The target is a DUF952 domain-containing protein from Streptacidiphilus.

Target sequence: MLFHLTPLDAWLEHPDRPYTTPSLALEGFIHCSADEDQALEVANARFRAARGPLMVLLVDEGVLDPPVRWEEAKDGGTYPHVYGPVNRAAVVGMLEVRRDAEGRWASLAVWS

Starting minibinder sequence: GQKYYAYSFDAKVRKGDKIVTKKIMGQFLKPASESDITEKEVKELLRKQLKARGIDEKDVVDVDRKLMAKKEL

The predicted pose of the binder on its target:
């Protein structure tokens, strides 16, 4: 199971097309995380000032069309990178990222 | 505006002599001026998701369906 952070509005922008990100165009791949801890770390590093709902997409690698490569980042962690647009059927769940009282991204919750 | 729906489907699918559970999410958008999502629309949503994953409907022996979210956008 791969974890992908997205603003809700980005996920909904072209719902009839495969999902893409700016990083796919700029870097050649979509950034994912291996687990909740990695996803929360990225949320605080890259989405701290995000407006509106921030979501984690749960991506089933077995349904995913493009290849996944596990690559080392500068922080020493190994992160899954998706080398192509995400076919929407590969997304099998969504969780909302919740802030704590200090405004930090702290947990994943069932979206409601 | 639009009405947005997200459904979770746990589909029990026959694979040889075994039954495996497949997790499927479907999303549905309709104009906010229209009536609420109908049973027919939810069934069609599932059918489209099964097709997109290459799952034959005839192999699905049960589905546990849940509305995850309903939002007005």
């Amino acid at each position: 199971m791969l974890f992908h952070l997205t603003p809700l509005d980005a996920w909904l922008e072209h719902p009839d097309r495969p999902y893409t990100t700016p990083s796919l165009a700029l870097e050649g791949f979509i950034h994912c995380s291996a687990d909740e801890d990695q996803a929360l770390e990225v949320a605080n590093a890259r989405f701290r000032a995000a407006r509106g709902p921030l979501m984690v997409l749960l991506v089933d690698e077995g349904v995913l069309d493009p290849p996944v490569r596990w690559e080392e980042a500068k922080d020493g962690g190994t992160y899954p990178h998706v080398y192509g647009p995400v076919n929407r059927a590969a997304v099998v769940g969504m969780l909302e990222v919740r802030r704590d009282a200090e405004g930090r991204w702290a947990s994943l919750a069932v979206w409601s | 505006g639009q009405k947005y729906y997200a459904y979770s489907f746990d589909a029990k699918v026959r694979k040889g002599d075994k039954i495996v559970t497949k997790k499927i999410m479907g999303q549905f958008l309709k104009p906010a001026s229209e009536s609420d999502i109908t049973e027919k629309e939810v069934k069609e949503l599932l059918r489209k998701q099964l097709k997109a994953r290459g799952i034959d409907e005839k192999d699905v022996v049960d589905v546990d369906r849940k509305l995850m979210a309903k939002k007005e956008l």

Every structure and outcome here is a computed prediction of the interface, and none has been checked by experiment.

## Design 1: positions 68 and 69

The binder's third strand takes leucine in place of Met68 and tyrosine in place of Ala69, which rest on the target's Met94 and Trp111 respectively. The modelled interaction gets stronger, and this becomes the best design so far.

The pose shifts. Leu68 lies against the target's Gly93, while Tyr69 covers Met55, Met94 and Glu96 and hydrogen-bonds to that glutamate. The binder's Tyr4 trades the target's Trp111 for Leu8 and Met94, and its Ala6 also reaches Met94, though contacts with the target's Pro15 and Val63 go. Tyrosine plausibly suits a greasy patch with a polar edge, but the two mutations share the credit.

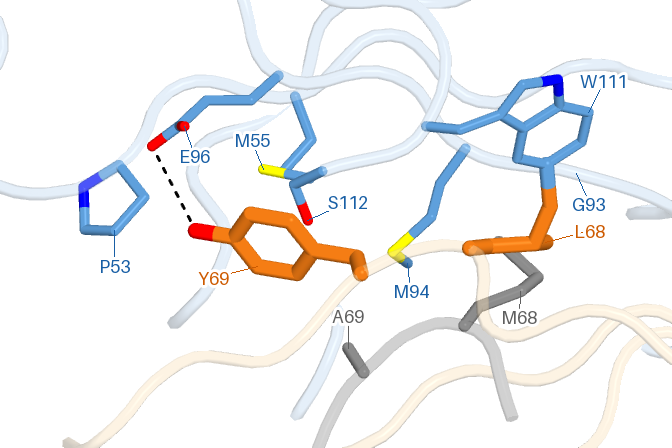
Leucine in place of Met68 and tyrosine in place of Ala69, with old side chains gray, new ones orange and target residues, including Met55, Gly93, Met94 and Glu96, blue. In every panel, a dashed line is a polar contact in that particular model; the discussion ignores those that don't recur across predictions.

## Design 2: position 27

Aspartate goes in place of Gln27, a second-strand residue that leans on the target's Trp11 and hydrogen-bonds to it. Predicted affinity rises, so the mutation is kept. Asp27 holds the bond without the packing, and the binder's Leu73 picks up the target's Leu8. A short carboxylate may be the better acceptor for the indole NH.

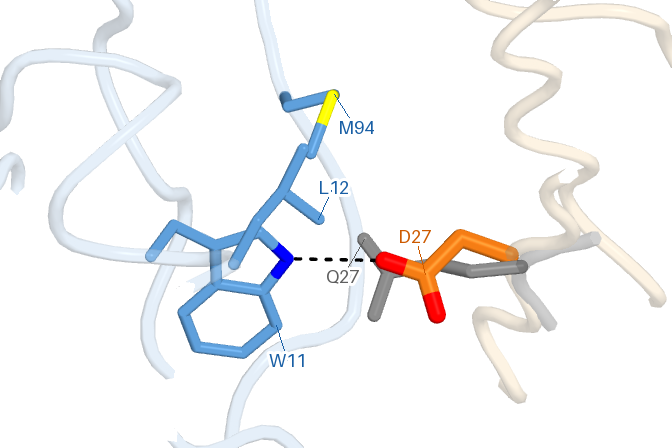
Aspartate in place of Gln27, beside the target's Trp11, Leu12 and Met94.

## Design 3: position 64

Next comes glutamate in place of Asp64, a third-strand residue with no lasting target contact. The predicted effect is neutral, and design 2 stays. Glu64 also remains clear of the target, so its extra length probably has nothing to act on.

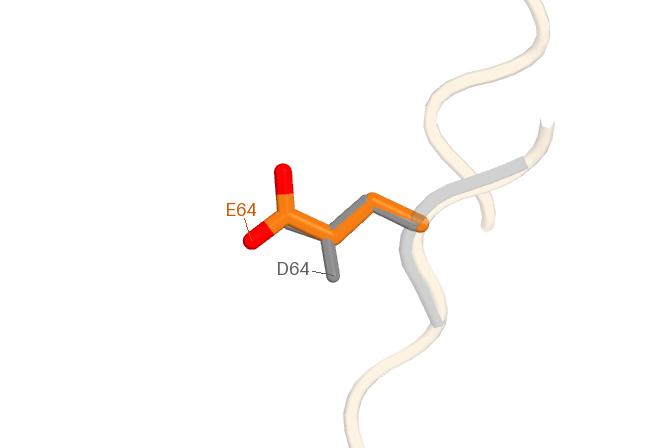
Glutamate in place of Asp64, with no target residue near enough to show.

## Design 4: position 23

The binder's Lys23, on the second strand, lies against the target's Val92. With phenylalanine in its place, predicted affinity hardly moves, and lysine is retained. The ring meets the same valine, apparently offering no more than lysine's aliphatic stem.

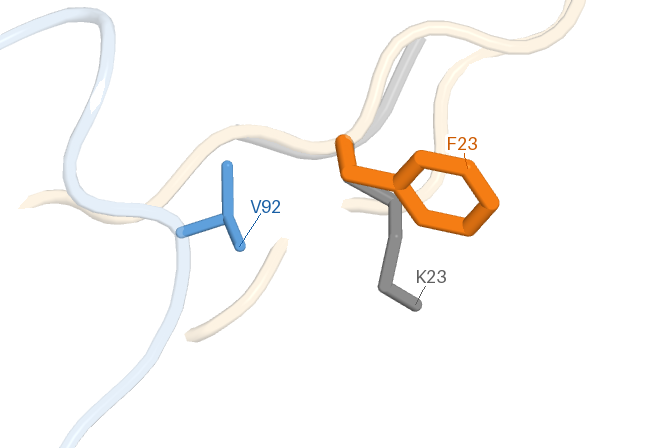
Phenylalanine in place of Lys23, next to the target's Val92.

## Design 5: positions 6 and 68

This design has phenylalanine in place of first-strand Ala6, which touches the target's Met94, and methionine in place of Leu68, which sits on Gly93. The modelled interaction gets much weaker, and both are dropped.

Phe6 spreads over the target's Val91, Gly93 and Met94, while Met68 only grazes the surface. The binder's Met25 loses the target's Trp11, Val91 and Gly93, so the ring may be crowding it out. New polar links, from binder Tyr4 to target Trp11 and binder Lys71 to target Glu96, do not compensate.

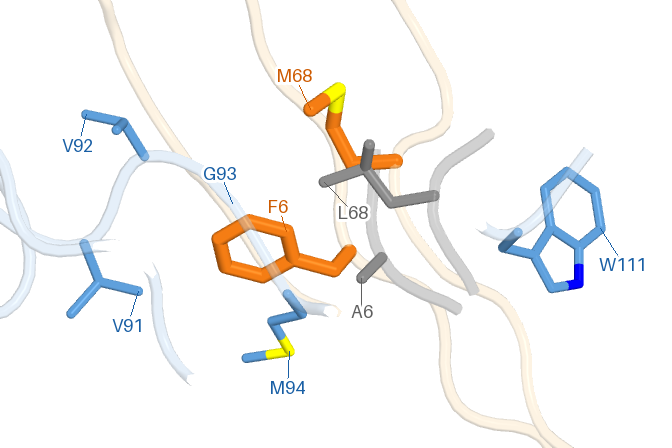
Phenylalanine in place of Ala6 and methionine in place of Leu68, near the target's Val91, Gly93 and Met94.

## Design 6: position 70

Arginine goes in place of third-strand Lys70, which lies on the target's Trp111. The modelled interaction is essentially unchanged, so lysine stays. Arg70 only brushes the indole, suggesting that close packing here is not critical.

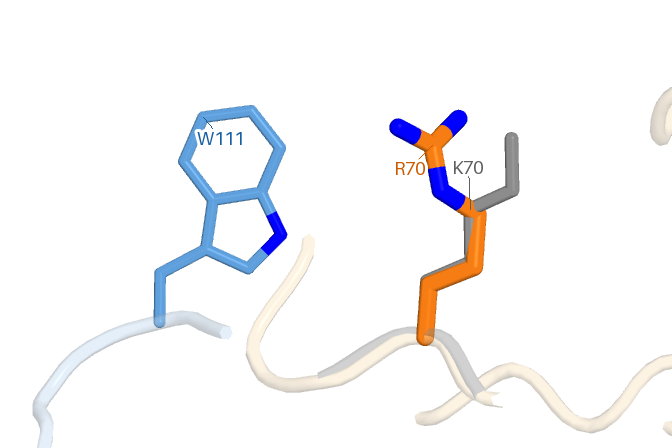
Arginine in place of Lys70, by the target's Trp111.

## Design 7: positions 27 and 67

Here we have phenylalanine in place of Asp27, the partner of the target's Trp11, and tyrosine in place of third-strand Leu67, which rests on Trp111. Predicted affinity falls sharply, and neither is kept. No reliable binding mode emerges. Phenylalanine cannot replace aspartate's hydrogen bond, a likely cost, though the tyrosine may also contribute.

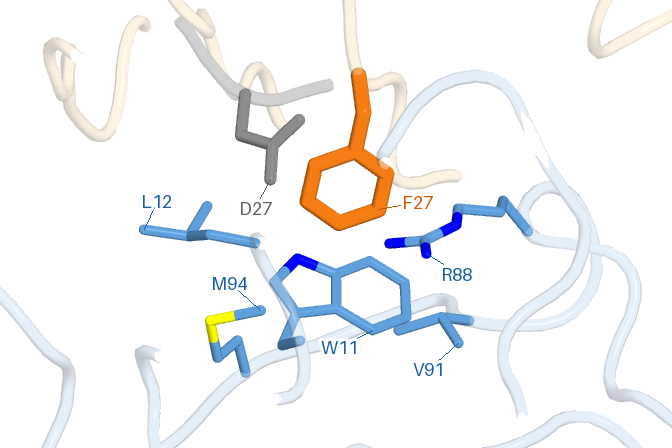
Phenylalanine in place of Asp27, with the target's Trp11, Leu12 and Met94.

## Design 8: position 71

The binder's third strand gets tyrosine in place of Lys71, which touches the target's Pro53. The predicted effect is strongly negative, and design 2 stands. The binder can no longer be placed with confidence, so contacts offer no explanation; perhaps a rigid ring does not fit where flexible lysine does.

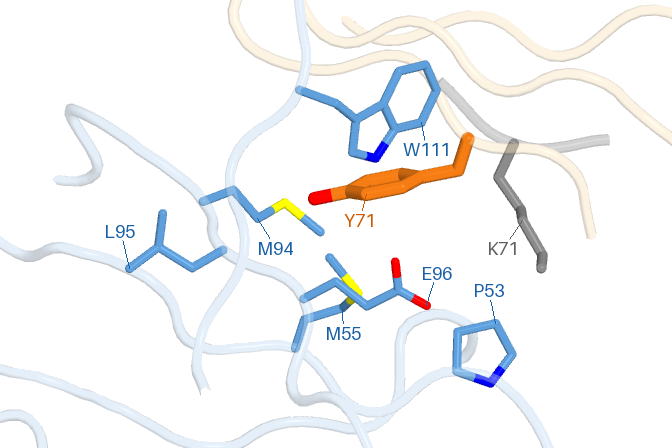
Tyrosine in place of Lys71, near the target's Pro53, Met55 and Glu96.

## Design 9: position 73

Isoleucine goes in place of the binder's terminal Leu73, which contacts the target's Leu8. Predicted affinity holds level, and leucine remains. Ile73 just skims the target's Leu8 and Leu12, so this end of the chain seems tolerant of a small change in shape.

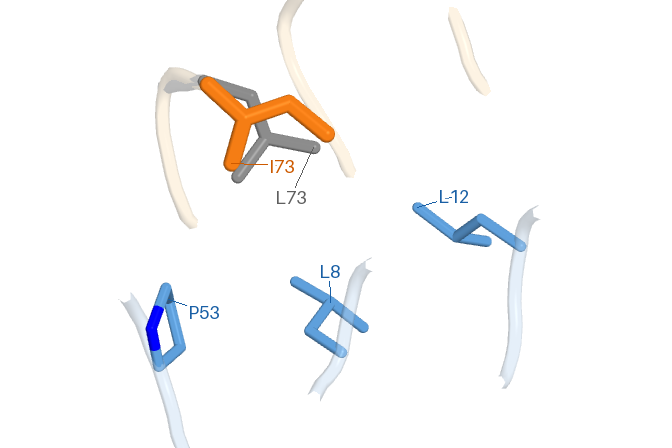
Isoleucine in place of Leu73, alongside the target's Leu8 and Leu12.

## Design 10: positions 4 and 68

First-strand Tyr4 nestles among the target's Leu8, Leu12 and Met94, and binder Leu68 covers Gly93. With arginine in place of Tyr4 and isoleucine in place of Leu68, the modelled interaction gets far weaker, and the pair is discarded. The pose becomes uncertain. A charge in that hydrophobic cluster is a plausible cause, although isoleucine's role cannot be separated.

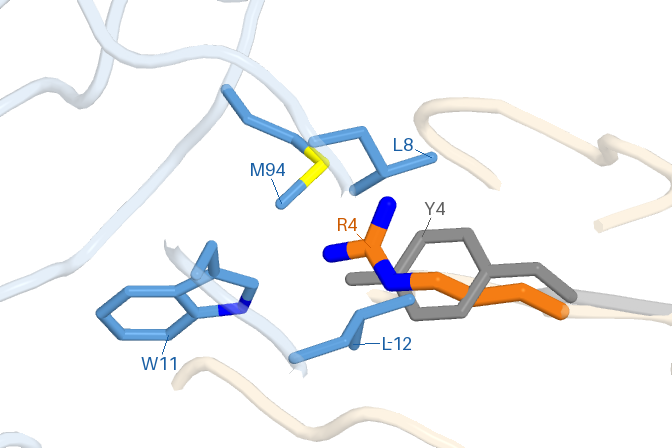
Arginine in place of Tyr4, superimposed on the earlier pose beside the target's Leu8, Leu12 and Met94.

## Design 11: positions 4 and 69

This one puts asparagine in place of Tyr4, in the same cluster, and aspartate in place of Tyr69, which spans the target's Met55, Met94 and Glu96. Predicted affinity falls steeply, leaving design 2 ahead. The model finds no dependable arrangement, probably because both rings are gone and aspartate could repel the target's Glu96.

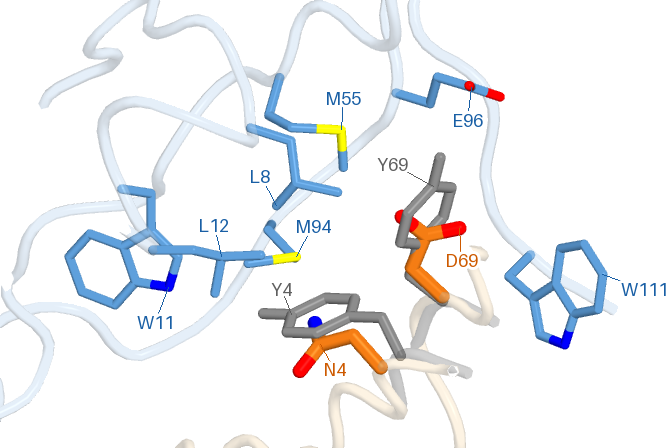
Asparagine in place of Tyr4 and aspartate in place of Tyr69, overlaid on the earlier pose near the target's Leu8, Leu12, Met55 and Glu96.

## Design 12: positions 27 and 70

The binder takes isoleucine in place of Asp27 and valine in place of Lys70, which contact the target's Trp11 and Trp111 respectively. The predicted effect is severely negative, and neither goes forward. The binder's placement is again unclear. As in design 7, position 27 can no longer hydrogen-bond, which points to that bond without proving it responsible.

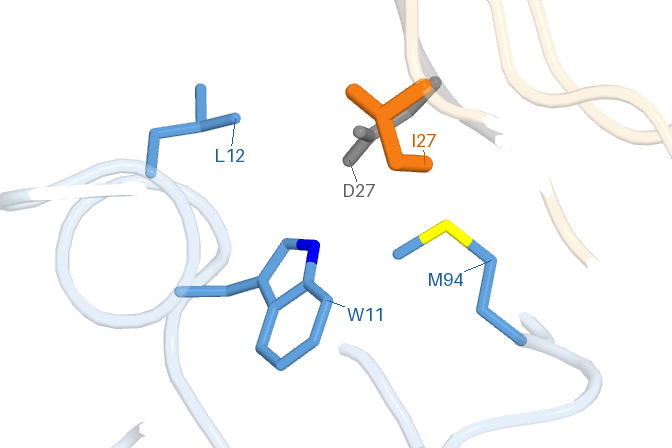
Isoleucine in place of Asp27, facing the target's Trp11 and Leu12.

## Design 13: positions 69 and 70

Serine goes in place of Tyr69, the partner of the target's Met55, Met94 and Glu96, and isoleucine in place of Lys70, which lies on Trp111. The modelled interaction gets weaker, so both are set aside. Ser69 reaches only the target's Trp111, and Ile70 has no consistent partner. The binder's Arg53 regains the target's Val63, but its Ala6, Met25 and Leu73 each lose a contact. Serine is probably too small to do tyrosine's job.

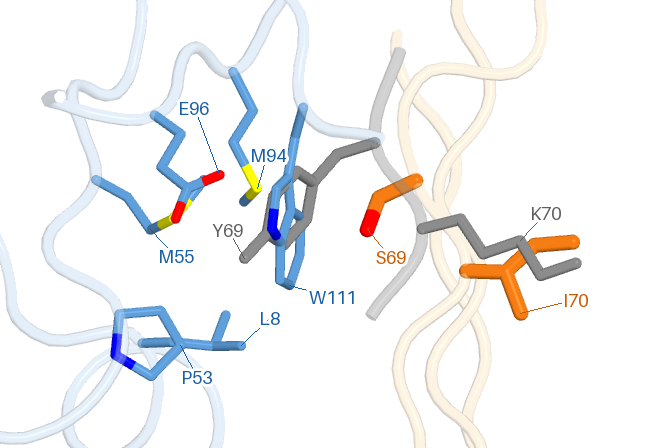
Serine in place of Tyr69 and isoleucine in place of Lys70, by the target's Met55, Glu96 and Trp111.

## Design 14: positions 4 and 23

The mutations are tryptophan in place of Tyr4, amid the target's Leu8, Leu12 and Met94, and tyrosine in place of Lys23, on Val92. Predicted affinity falls, and design 2 remains the best design so far.

Trp4 keeps the same partners, while Tyr23 scarcely reaches the valine. The binder's Tyr69 gains hydrogen bonds to the target backbone and its Leu29 finds the target's Leu12, but its Ala6, Met25 and Leu68 each give up a contact. Since phenylalanine is tolerated at 23, the bulkier tryptophan is the likelier cause.

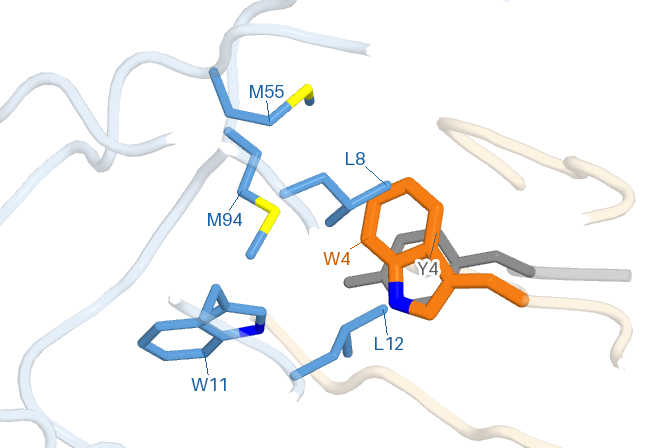
Tryptophan in place of Tyr4, among the target's Leu8, Trp11, Leu12 and Met94.

## Design 15: positions 8 and 53

Threonine goes in place of first-strand Ser8, which grazes the target's Val92, and aspartate in place of Arg53, which extends from the binder's helix to the target's Ala89. The predicted effect is negative, and neither is adopted. Thr8 is as marginal as the serine, while Asp53 hardly reaches the alanine, suggesting it is too short.

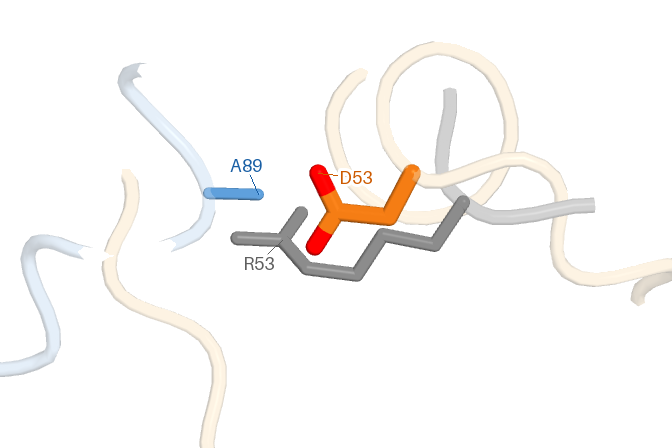
Aspartate in place of Arg53, near the target's Ala89.

## Design 16: position 2

The binder's first strand takes methionine in place of Gln2, which has no persistent target contact. Predicted affinity rises, making this the best design so far. Met2 also stays off the target, so direct contact does not explain the gain. The binder's Tyr4 now hydrogen-bonds to the target's Trp11 and its Arg53 reaches Val63, while its Met25 leaves Trp11. The methionine may subtly change how the sheet sits.

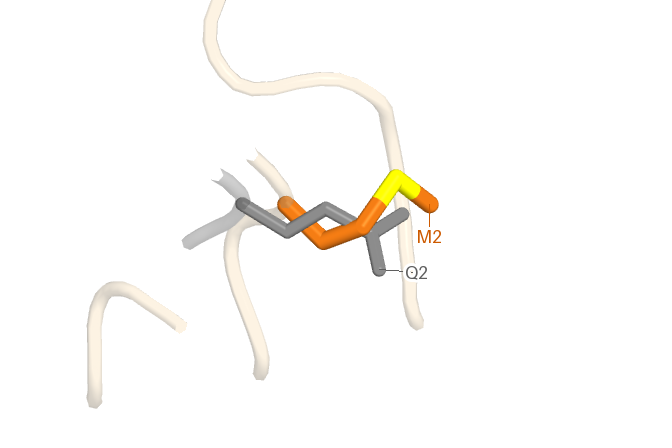
Methionine in place of Gln2, with no target residue close enough to draw.

## Design 17: position 53

Lysine goes in place of Arg53, which now touches the target's Val63 and Ala89. The modelled interaction gets weaker, so arginine stays. Lys53 lies on the alanine and hydrogen-bonds to its backbone, but misses the valine. Positive charge alone is apparently not enough.

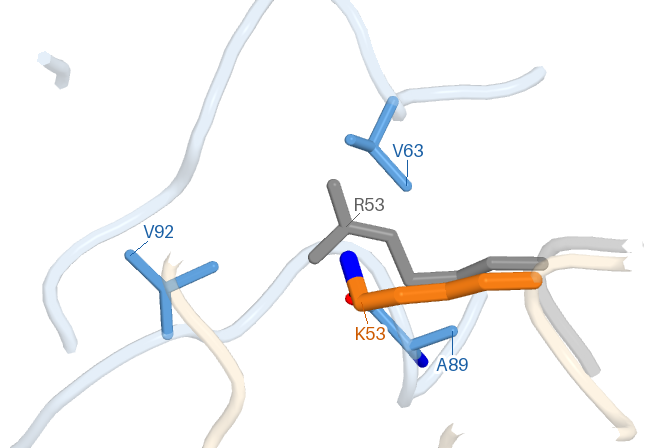
Lysine in place of Arg53, with the target's Val63, Ala89 and Val92.

## Design 18: positions 4 and 68

This design has leucine in place of Tyr4, which fills the target's hydrophobic cluster and bonds to Trp11, and lysine in place of Leu68, on Gly93. Predicted affinity falls a long way, and design 16 stands. The binder adopts a different pose, with Leu4 brushing the target's Glu36 and Lys68 lacking a stable partner. Losing the ring and its hydroxyl, adding a charge, or both may dislodge it.

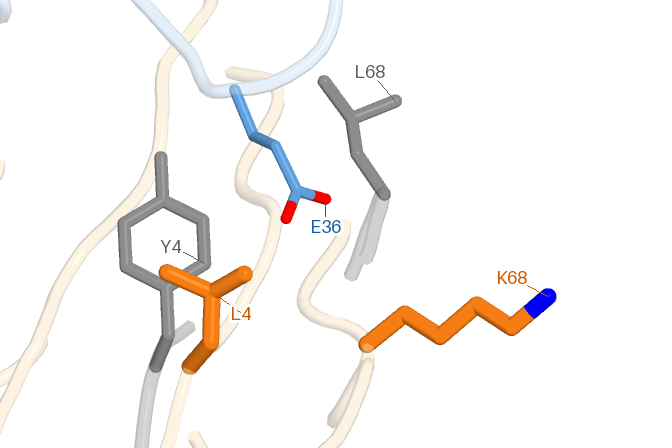
Leucine in place of Tyr4 and lysine in place of Leu68, with the earlier binder superimposed and the target's Glu36 shown.

## Design 19: position 53

Phenylalanine goes in place of Arg53, the binder's link to the target's Val63 and Ala89. The predicted effect is negative, and the mutation is dropped. Phe53 meets only the alanine. The binder's Tyr4 loses its bond to the target's Trp11, while its Met25 returns there. Arginine's reach probably matters more than a hydrophobic surface.

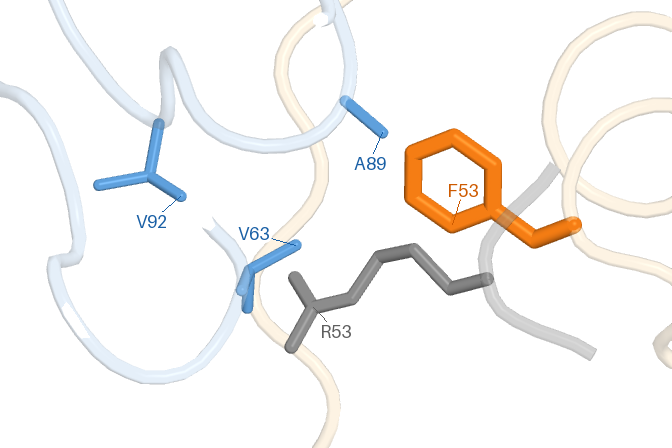
Phenylalanine in place of Arg53, beside the target's Val63, Ala89 and Val92.

## What the target wants

Design 16 is the best overall, carrying Met2, Asp27, Leu68 and Tyr69. Its interface is modelled with confidence, and its predicted affinity is far above that of the start.

Final sequence: GMKYYAYSFDAKVRKGDKIVTKKIMGDFLKPASESDITEKEVKELLRKQLKARGIDEKDVVDVDRKLLYKKEL

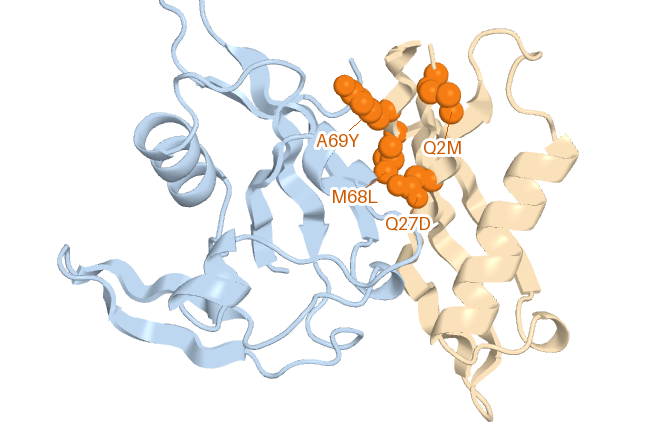
The final complex, with the target pale blue, the binder pale orange and side chains that differ from the start as orange spheres.

The predictions favor a binder sheet laid across the target's Val91 to Glu96, with two tyrosines gathered around Met94. Binder Tyr4 also covers the target's Leu8 and Leu12 and bonds to Trp11, while binder Tyr69 covers Met55 and bonds to Glu96. Every design replacing either does worse, though always alongside a second mutation.

Position 27 prefers a short hydrogen-bond acceptor for the target's Trp11. The binder's Met25 and Leu68 supply hydrophobic cover over the target's strand, apparently helped by a small residue at 6, and its Leu67 and Lys70 rest on the target's Trp111. Position 53 favors arginine, which spans the target's Val63 and Ala89, and methionine helps at 2 without touching the target. Positions 23, 64, 70 and 73 tolerate the single substitutions tried.

The models argue against tyrosine at 71 and lysine or phenylalanine at 53. Less certainly, since these come from paired mutations, they discourage hydrophobic residues at 27, a large ring at 6, small polar residues at 4 or 69, and aspartate at 53.